User: The target is an ArsR family transcriptional regulator.

Target sequence: MASPAREFDTAGASSAPAGSLGRDEAETLARTLRAVADPTRLQVLSIISHSPDGEITVGDLAQHLGLRQPTVSHHLRIMVGDGLLARDQRGRNAWYSIVESRRADIADLIR

Starting minibinder: PEFTREVFEEMVSKLAQGPEAFRAFLRRLVPGASDEFIQEVVEDAEEMKRVSSVRDGAELAIHLIREAENQ

Predicted starting complex, target first:
């Protein structure tokens, strides 16, 4: 980061209207919206939620989507980094699932 | 190769222009790479551009090149 310690304007934090989004909540919501603002990522979430035991491998995802594995892997890496998916290495295959604490937020978006 | 901000933005520009411009750019960027590897990167980046974004395509291409360099 080029900036020194990032200077949030906190002057209004305690004076915000009751019921409005706090800064941390707004940042989390923005990350979630960015993570789902991609048709491929929405399909990934939908496929995972409909998969047996709520989990799937990269290969099976790629097959369902008709996409090359590197394309799917790229999205999965980003979604894991954003806290939407969990990755579980089982031998030669990694299994992906929706992070349990995030399911409610995601369920209304992908039905 | 070194993936500076300037190289990344040129990569995005060339991928946006199309597969031939991108292939030519990749040949300059990684001159020792096989034609087969270059073609695979082009195809993967073009797919990503189509289904997501040109910037994601460039990021994927960088990932693939770095992965190949480590093998």
């Amino acid at each position: 980061m080029a900036s020194p310690a990032r200077e949030f304007d906190t002057a209004g934090a305690s004076s915000a209207p009751a019921g409005s989004l706090g800064r941390d909540e707004a940042e989390t919501l923005a990350r979630t919206l960015r993570a789902v603002a991609d048709p491929t990522r929405l399909q990934v979430l939908s496929i995972i939620s409909h998969s047996p035991d709520g989990e799937i491998t990269v290969g099976d995802l790629a097959q369902h989507l008709g996409l090359r594995q590197p394309t799917v892997s790229h999205h999965l890496r980003i979604m894991v980094g954003d806290g939407l998916l969990a990755r579980d290495q089982r031998g030669r295959n990694a299994w992906y699932s929706i992070v349990e604490s995030r399911r409610a937020d995601i369920a209304d978006l992908i039905r | 190769p070194e993936f500076t901000r300037e190289v990344f933005e040129e990569m995005v520009s060339k991928l946006a222009q199309g597969p031939e411009a991108f292939r030519a750019f990749l040949r300059r960027l990684v001159p020792g790479a096989s034609d087969e590897f270059i073609q695979e990167v082009v195809e993967d980046a073009e797919e990503m551009k189509r289904v997501s974004s040109v910037r994601d395509g460039a990021e994927l291409a960088i990932h693939l090149i770095r992965e190949a360099e480590n093998q």

Every structure and outcome here is a computed prediction, not a laboratory measurement.

The first trial is E40R/L60M. Binder E40 only grazes target R68, while L60 rests against target P70 and H74. Is predicted binding better, worse or the same?

Expert: Far worse, so the starting design remains the incumbent, the best so far. R40 finds no lasting partner, while M60 lies against target P70, T71 and H74. These contacts do not explain the drop, though R40 might repel target R68.

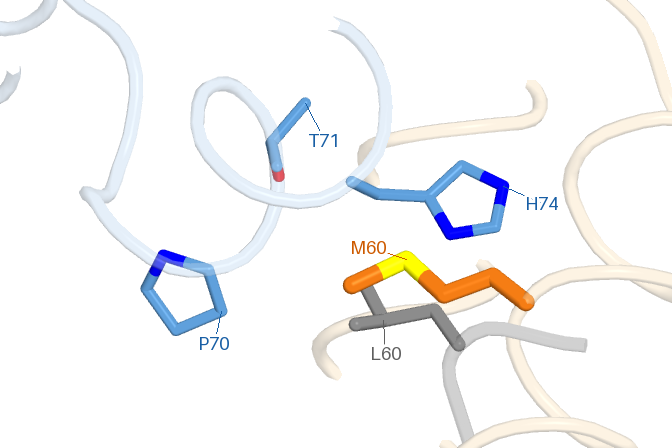
L60M beside target P70, T71 and H74, with the old side chain gray, the new one orange and target residues blue. Each close-up shows one of several predicted models, with close polar atoms joined by dashes; only those that persist from model to model count as bonds in the text.

User: In S52G/D56E, the old serine hydrogen-bonds to target D38 and H75, and the aspartate sits near the like charge of D38. Is my colleague right to expect poorer binding?

Expert: No, predicted binding is comparable, and the incumbent stays. G52 makes no stable contact, and binder V51 loses its backbone hydrogen bond to target T40. E56 remains near target D38 but forms a salt bridge with R41, which may offset those losses.

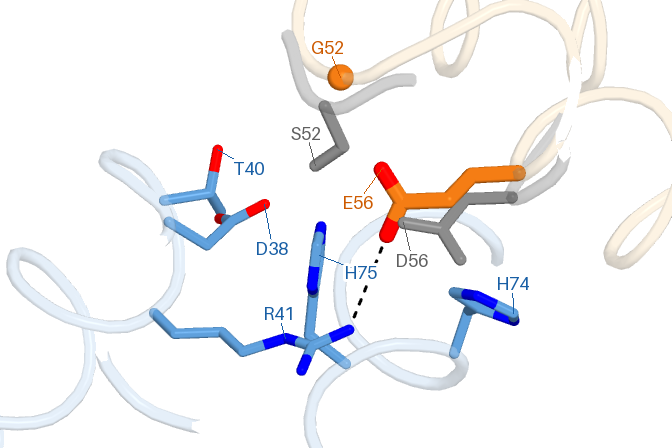
S52G/D56E with target D38, T40, R41, H74 and H75.

User: Binder E47 lies against target L67 and R68, hydrogen-bonding to the R68 backbone and to T71. What happens to predicted affinity with E47D?

Expert: It falls steeply, and the binder has no reliable modelled position on the target. Aspartate keeps the charge but is one carbon shorter, so it probably cannot reach the same hydrogen-bond partners.

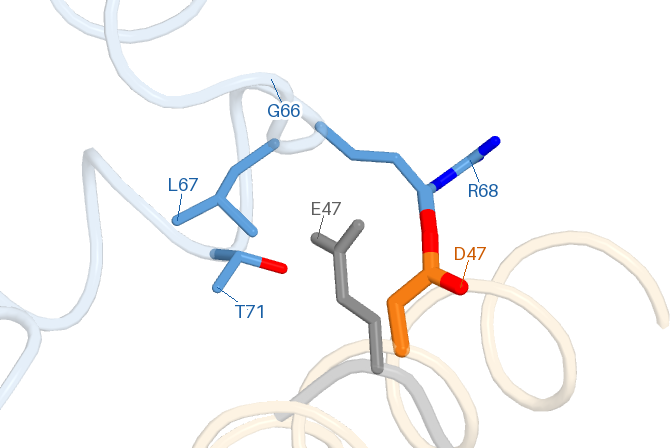
E47D with target G66, L67, R68 and T71.

User: E47M/L60F replaces that same glutamate and the leucine against target P70 and H74. True or false: it is predicted to bind less well than the incumbent.

Expert: True, by a wide margin, and no convincing complex emerges. Methionine has length but cannot reproduce the carboxylate's hydrogen bonds, and phenylalanine may be too bulky. Either could be responsible.

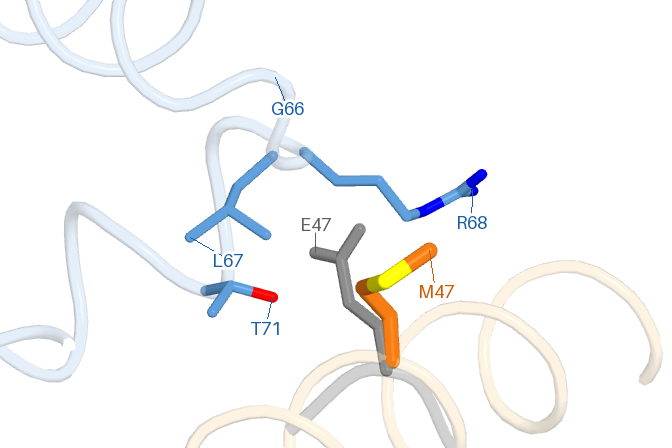
E47M, overlaid on the earlier design's pose, with target G66, L67, R68 and T71.

User: Binder D44 forms a salt bridge with target R68 and leans on P70. Is D44N better, worse or the same for predicted binding?

Expert: Better, and it becomes the incumbent. N44 keeps the contact with target P70 and gives up the salt bridge, so contacts alone do not explain the gain. Binder E43 already pairs with target R68, and a neutral amide may ease charge crowding between binder E43 and E47.

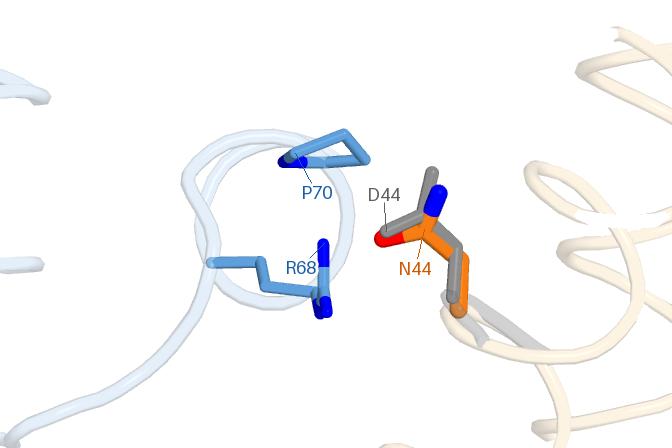
D44N with target R68 and P70.

User: E47R replaces the glutamate that bonds to target T71 and the R68 backbone. My colleague expects weaker binding than the incumbent's. Do the predictions agree?

Expert: Yes, predicted binding is much weaker, with no dependable placement of the binder. Arginine likely fails because it cannot accept those hydrogen bonds and brings positive charge beside target R68.

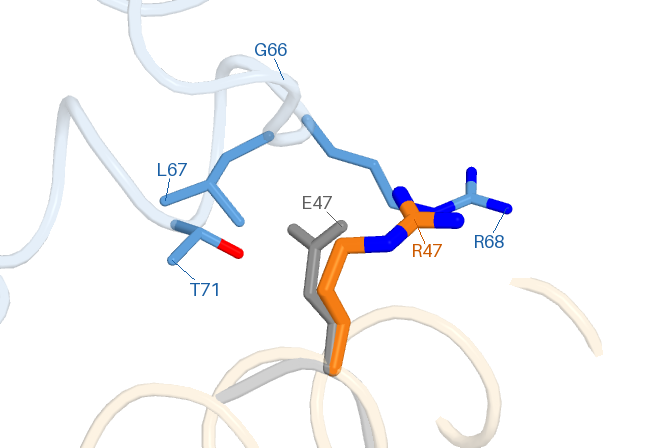
E47R, overlaid on the earlier design's pose, with target G66, L67, R68 and T71.

User: Binder D56 sits near target D38, and binder H63 touches and hydrogen-bonds to target R77. What does D56S/H63E do to modelled affinity?

Expert: Modelled affinity rises, and both replacements join D44N in the incumbent. S56 only brushes target D38, H74 and H75. E63 forms a salt bridge with target R77 and a hydrogen bond to H74, which binder E59 now bonds to as well. Removing a repulsion and adding a charge pair could both help, but this trial cannot separate them.

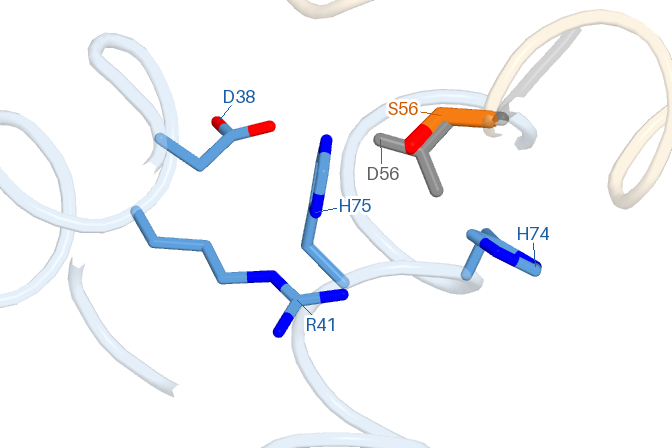
D56S with target D38, R41, H74 and H75.

User: N44D/E63I replaces the asparagine on target P70 and the glutamate linking target H74 and R77. True or false: modelled binding no longer matches up to the incumbent's.

Expert: True; it is predicted to be far weaker. D44 touches target P70 and R68, regaining its salt bridge, while I63 scarcely reaches target H74 and R77. Binder E67 now pairs with R77, apparently without making up the difference. Undoing D44N and losing the polar contacts of E63 probably both cost something.

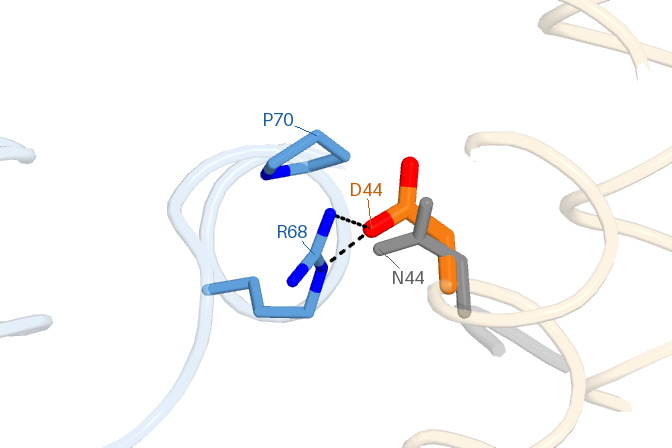
N44D with target R68 and P70.

User: E63S changes only that glutamate, the partner of target H74 and R77. Is the predicted binding better, worse or unchanged?

Expert: Worse. S63 hydrogen-bonds to target R77, but the salt bridge is gone, as are the bonds from binder positions 59 and 63 to target H74. This suggests that a small polar group cannot stand in for glutamate's charge and reach.

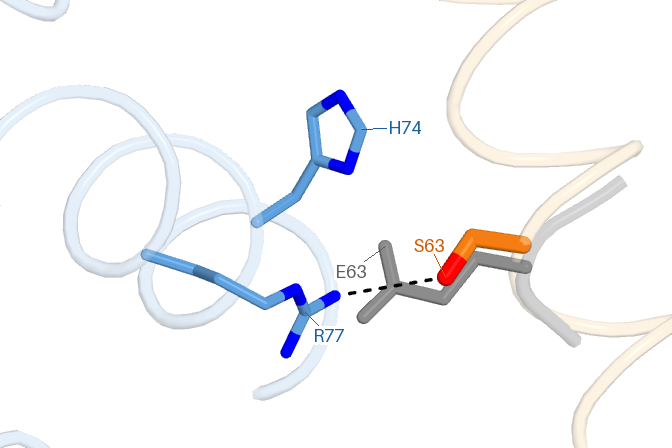
E63S with target H74 and R77.

User: Binder S56 lightly touches target D38, H74 and H75, and binder L60 sits on target P70. Is S56R/L60F predicted to bind more poorly, as my colleague thinks?

Expert: Yes, far more poorly, and the model settles on no trustworthy arrangement. Arginine might seem a match for target D38, but two larger side chains may overcrowd this face of the binder's fourth helix. Their separate effects are unknown.

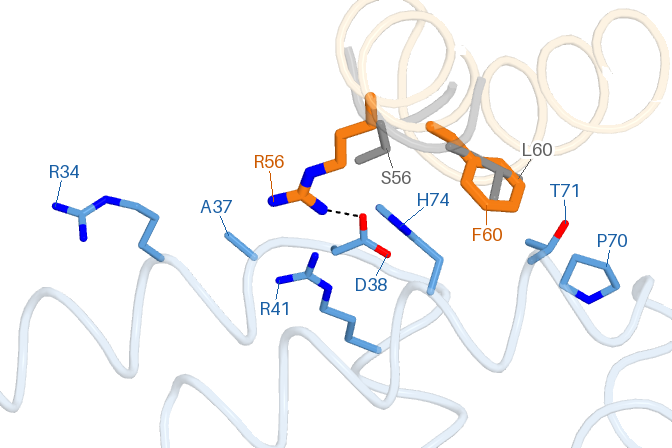
S56R/L60F with target residues including D38, R41, P70 and H74.

User: Binder L64 makes only glancing contact with target P70. How does computed affinity respond to L64F?

Expert: Computed affinity holds steady, so the incumbent keeps L64. F64 settles against target P70, and binder E63 gains packing against target H74. The position seems peripheral enough to accept a ring without benefiting from it.

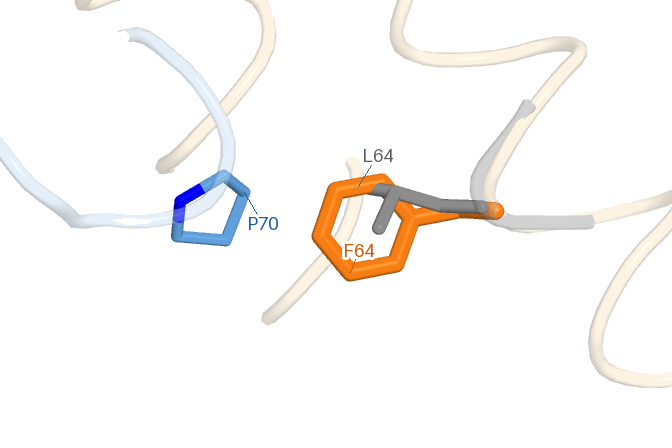
L64F with target P70.

User: Binder M48 nestles against target T71, H74 and H75, while E63 engages target H74 and R77. True or false: M48Q/E63I weakens predicted binding.

Expert: True, greatly, and the binder's placement becomes uncertain. Glutamine puts a polar amide where methionine offers nonpolar packing, and isoleucine cannot form the salt bridge. Both are plausible causes, so the loss cannot be assigned to M48Q alone.

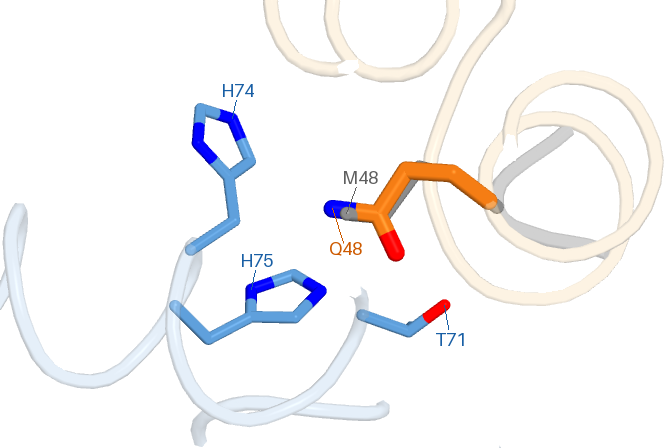
M48Q with target T71, H74 and H75.

User: L60K/L64P replaces two binder leucines, the first resting on target P70 and the second just skimming it. Is binding expected to be better, worse or the same?

Expert: Much worse in the prediction, which yields no credible bound structure. Proline probably disrupts the binder's fourth helix, and lysine brings a charge to a nonpolar contact.

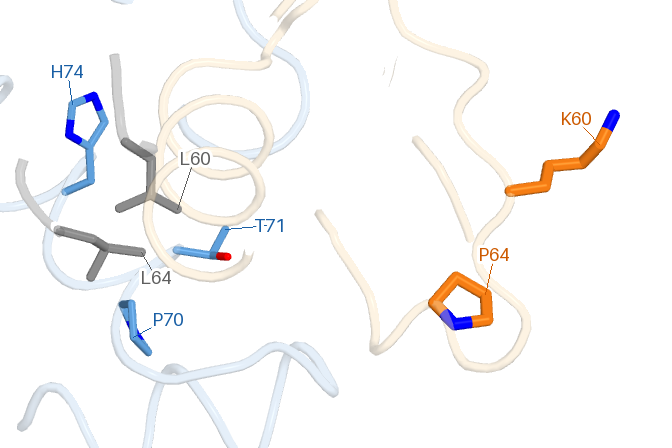
L60K/L64P, overlaid on the earlier design's pose, with target P70, T71 and H74.

User: L60Y/E63F replaces the leucine on target P70 and the glutamate bonded to target H74 and R77. My colleague expects poorer binding. Is that so?

Expert: Yes, computed binding is far poorer, with no well-defined docking. Tyrosine may not fit the leucine's space, and phenylalanine offers target R77 no opposing charge.

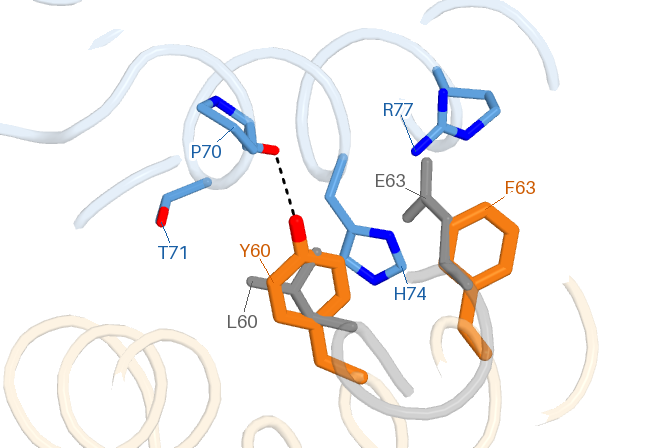
L60Y/E63F with target P70, T71, H74 and R77.

User: Binder E47 holds target L67, R68 and T71, and binder L60 meets target P70. What happens to expected affinity with E47N/L60I?

Expert: Expected affinity drops sharply, and the complex cannot be modelled with confidence. Asparagine, like aspartate, is probably too short for the bonds E47 makes. Isoleucine's branching near the backbone may also matter, but its effect is not isolated.

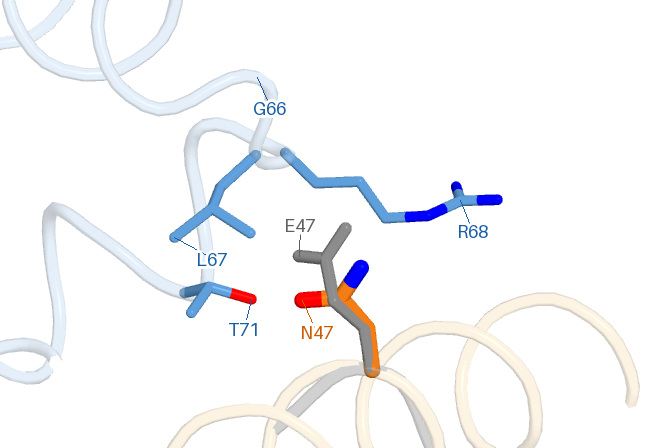
E47N, overlaid on the earlier design's pose, with target G66, L67, R68 and T71.

User: In the incumbent, S52 hydrogen-bonds to target D38, T40 and H75, and E63 pairs with target H74 and R77. True or false: S52Q/E63W is modelled to bind less well.

Expert: True, far less well. Q52 merely rests on target H75, and W63 on target R77. Binder V51 loses its hold on target T40 and L67, and binder E59 its bond to target H74, although binder E43 gains packing on target R68. Bulk appears to be a poor substitute for these polar links.

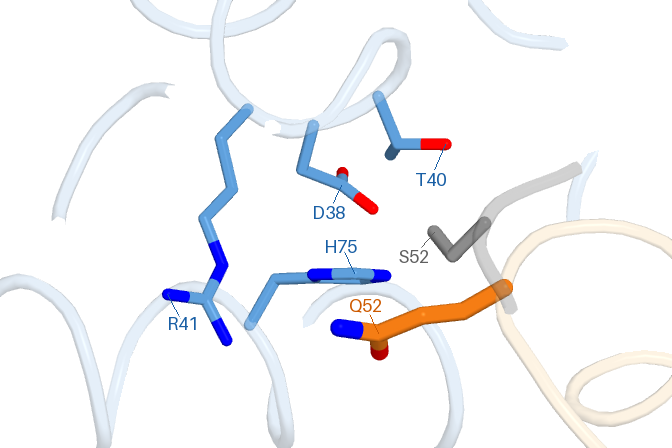
S52Q with target D38, T40, R41 and H75.

User: S52Y alone replaces the serine bonded to target D38, T40 and H75. Is predicted binding better than, worse than or the same as the incumbent's?

Expert: Far worse, with no secure binding position. Since glycine is tolerated here, at least alongside D56E, the ring's size is a likelier cause than the lost hydrogen bonds alone.

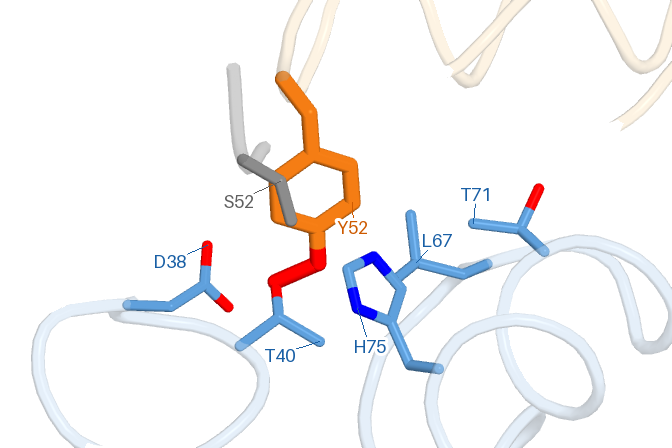
S52Y with target D38, T40, L67, T71 and H75.

User: Which design comes out best overall?

Expert: The incumbent carrying D44N/D56S/H63E. It is predicted to bind far better than the start, with a confidently modelled interface.

Final sequence: PEFTREVFEEMVSKLAQGPEAFRAFLRRLVPGASDEFIQEVVENAEEMKRVSSVRSGAELAIELIREAENQ

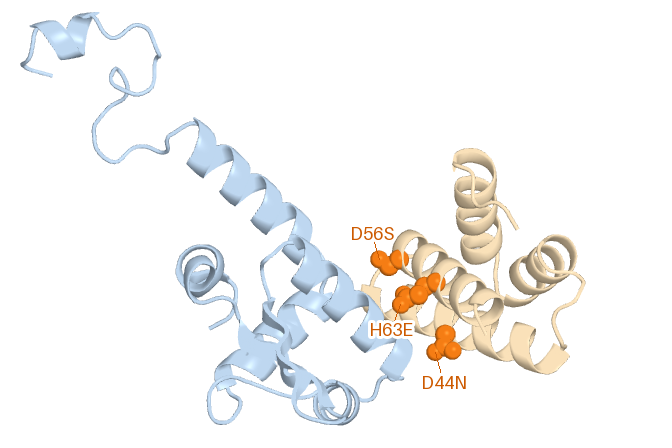
The final complex, with the target pale blue, the binder pale orange and the D44N/D56S/H63E side chains as orange spheres.

User: What does this target want from a binder?

Expert: The predictions favor an interface carried by the binder's third and fourth helices. On the third, they favor glutamate at 47 to reach target T71 and the R68 backbone; every variant replacing it fares far worse. Methionine at 48 supplies nonpolar packing against target T71, H74 and H75, and valine at 51 meets target L67 while its backbone bonds to T40. Position 52 suits a small residue, with serine bonding to target D38, T40 and H75. Binder E43 pairs with target R68, while neutral asparagine is preferred to aspartate at 44.

On the fourth helix, the predictions favor leucine at 60 against target P70 and glutamate at 63 for target R77 and H74, supported by binder E59. Serine at 56 avoids a like charge beside target D38, though its own contribution is untested, and position 64 accepts leucine or phenylalanine.

They argue against shortening or reversing the charge of binder E47, adding bulk at 52 and removing the acid at 63. Arginine at 56, glutamine at 48, proline at 64 and replacements of L60 also look risky, although each appears only alongside another change.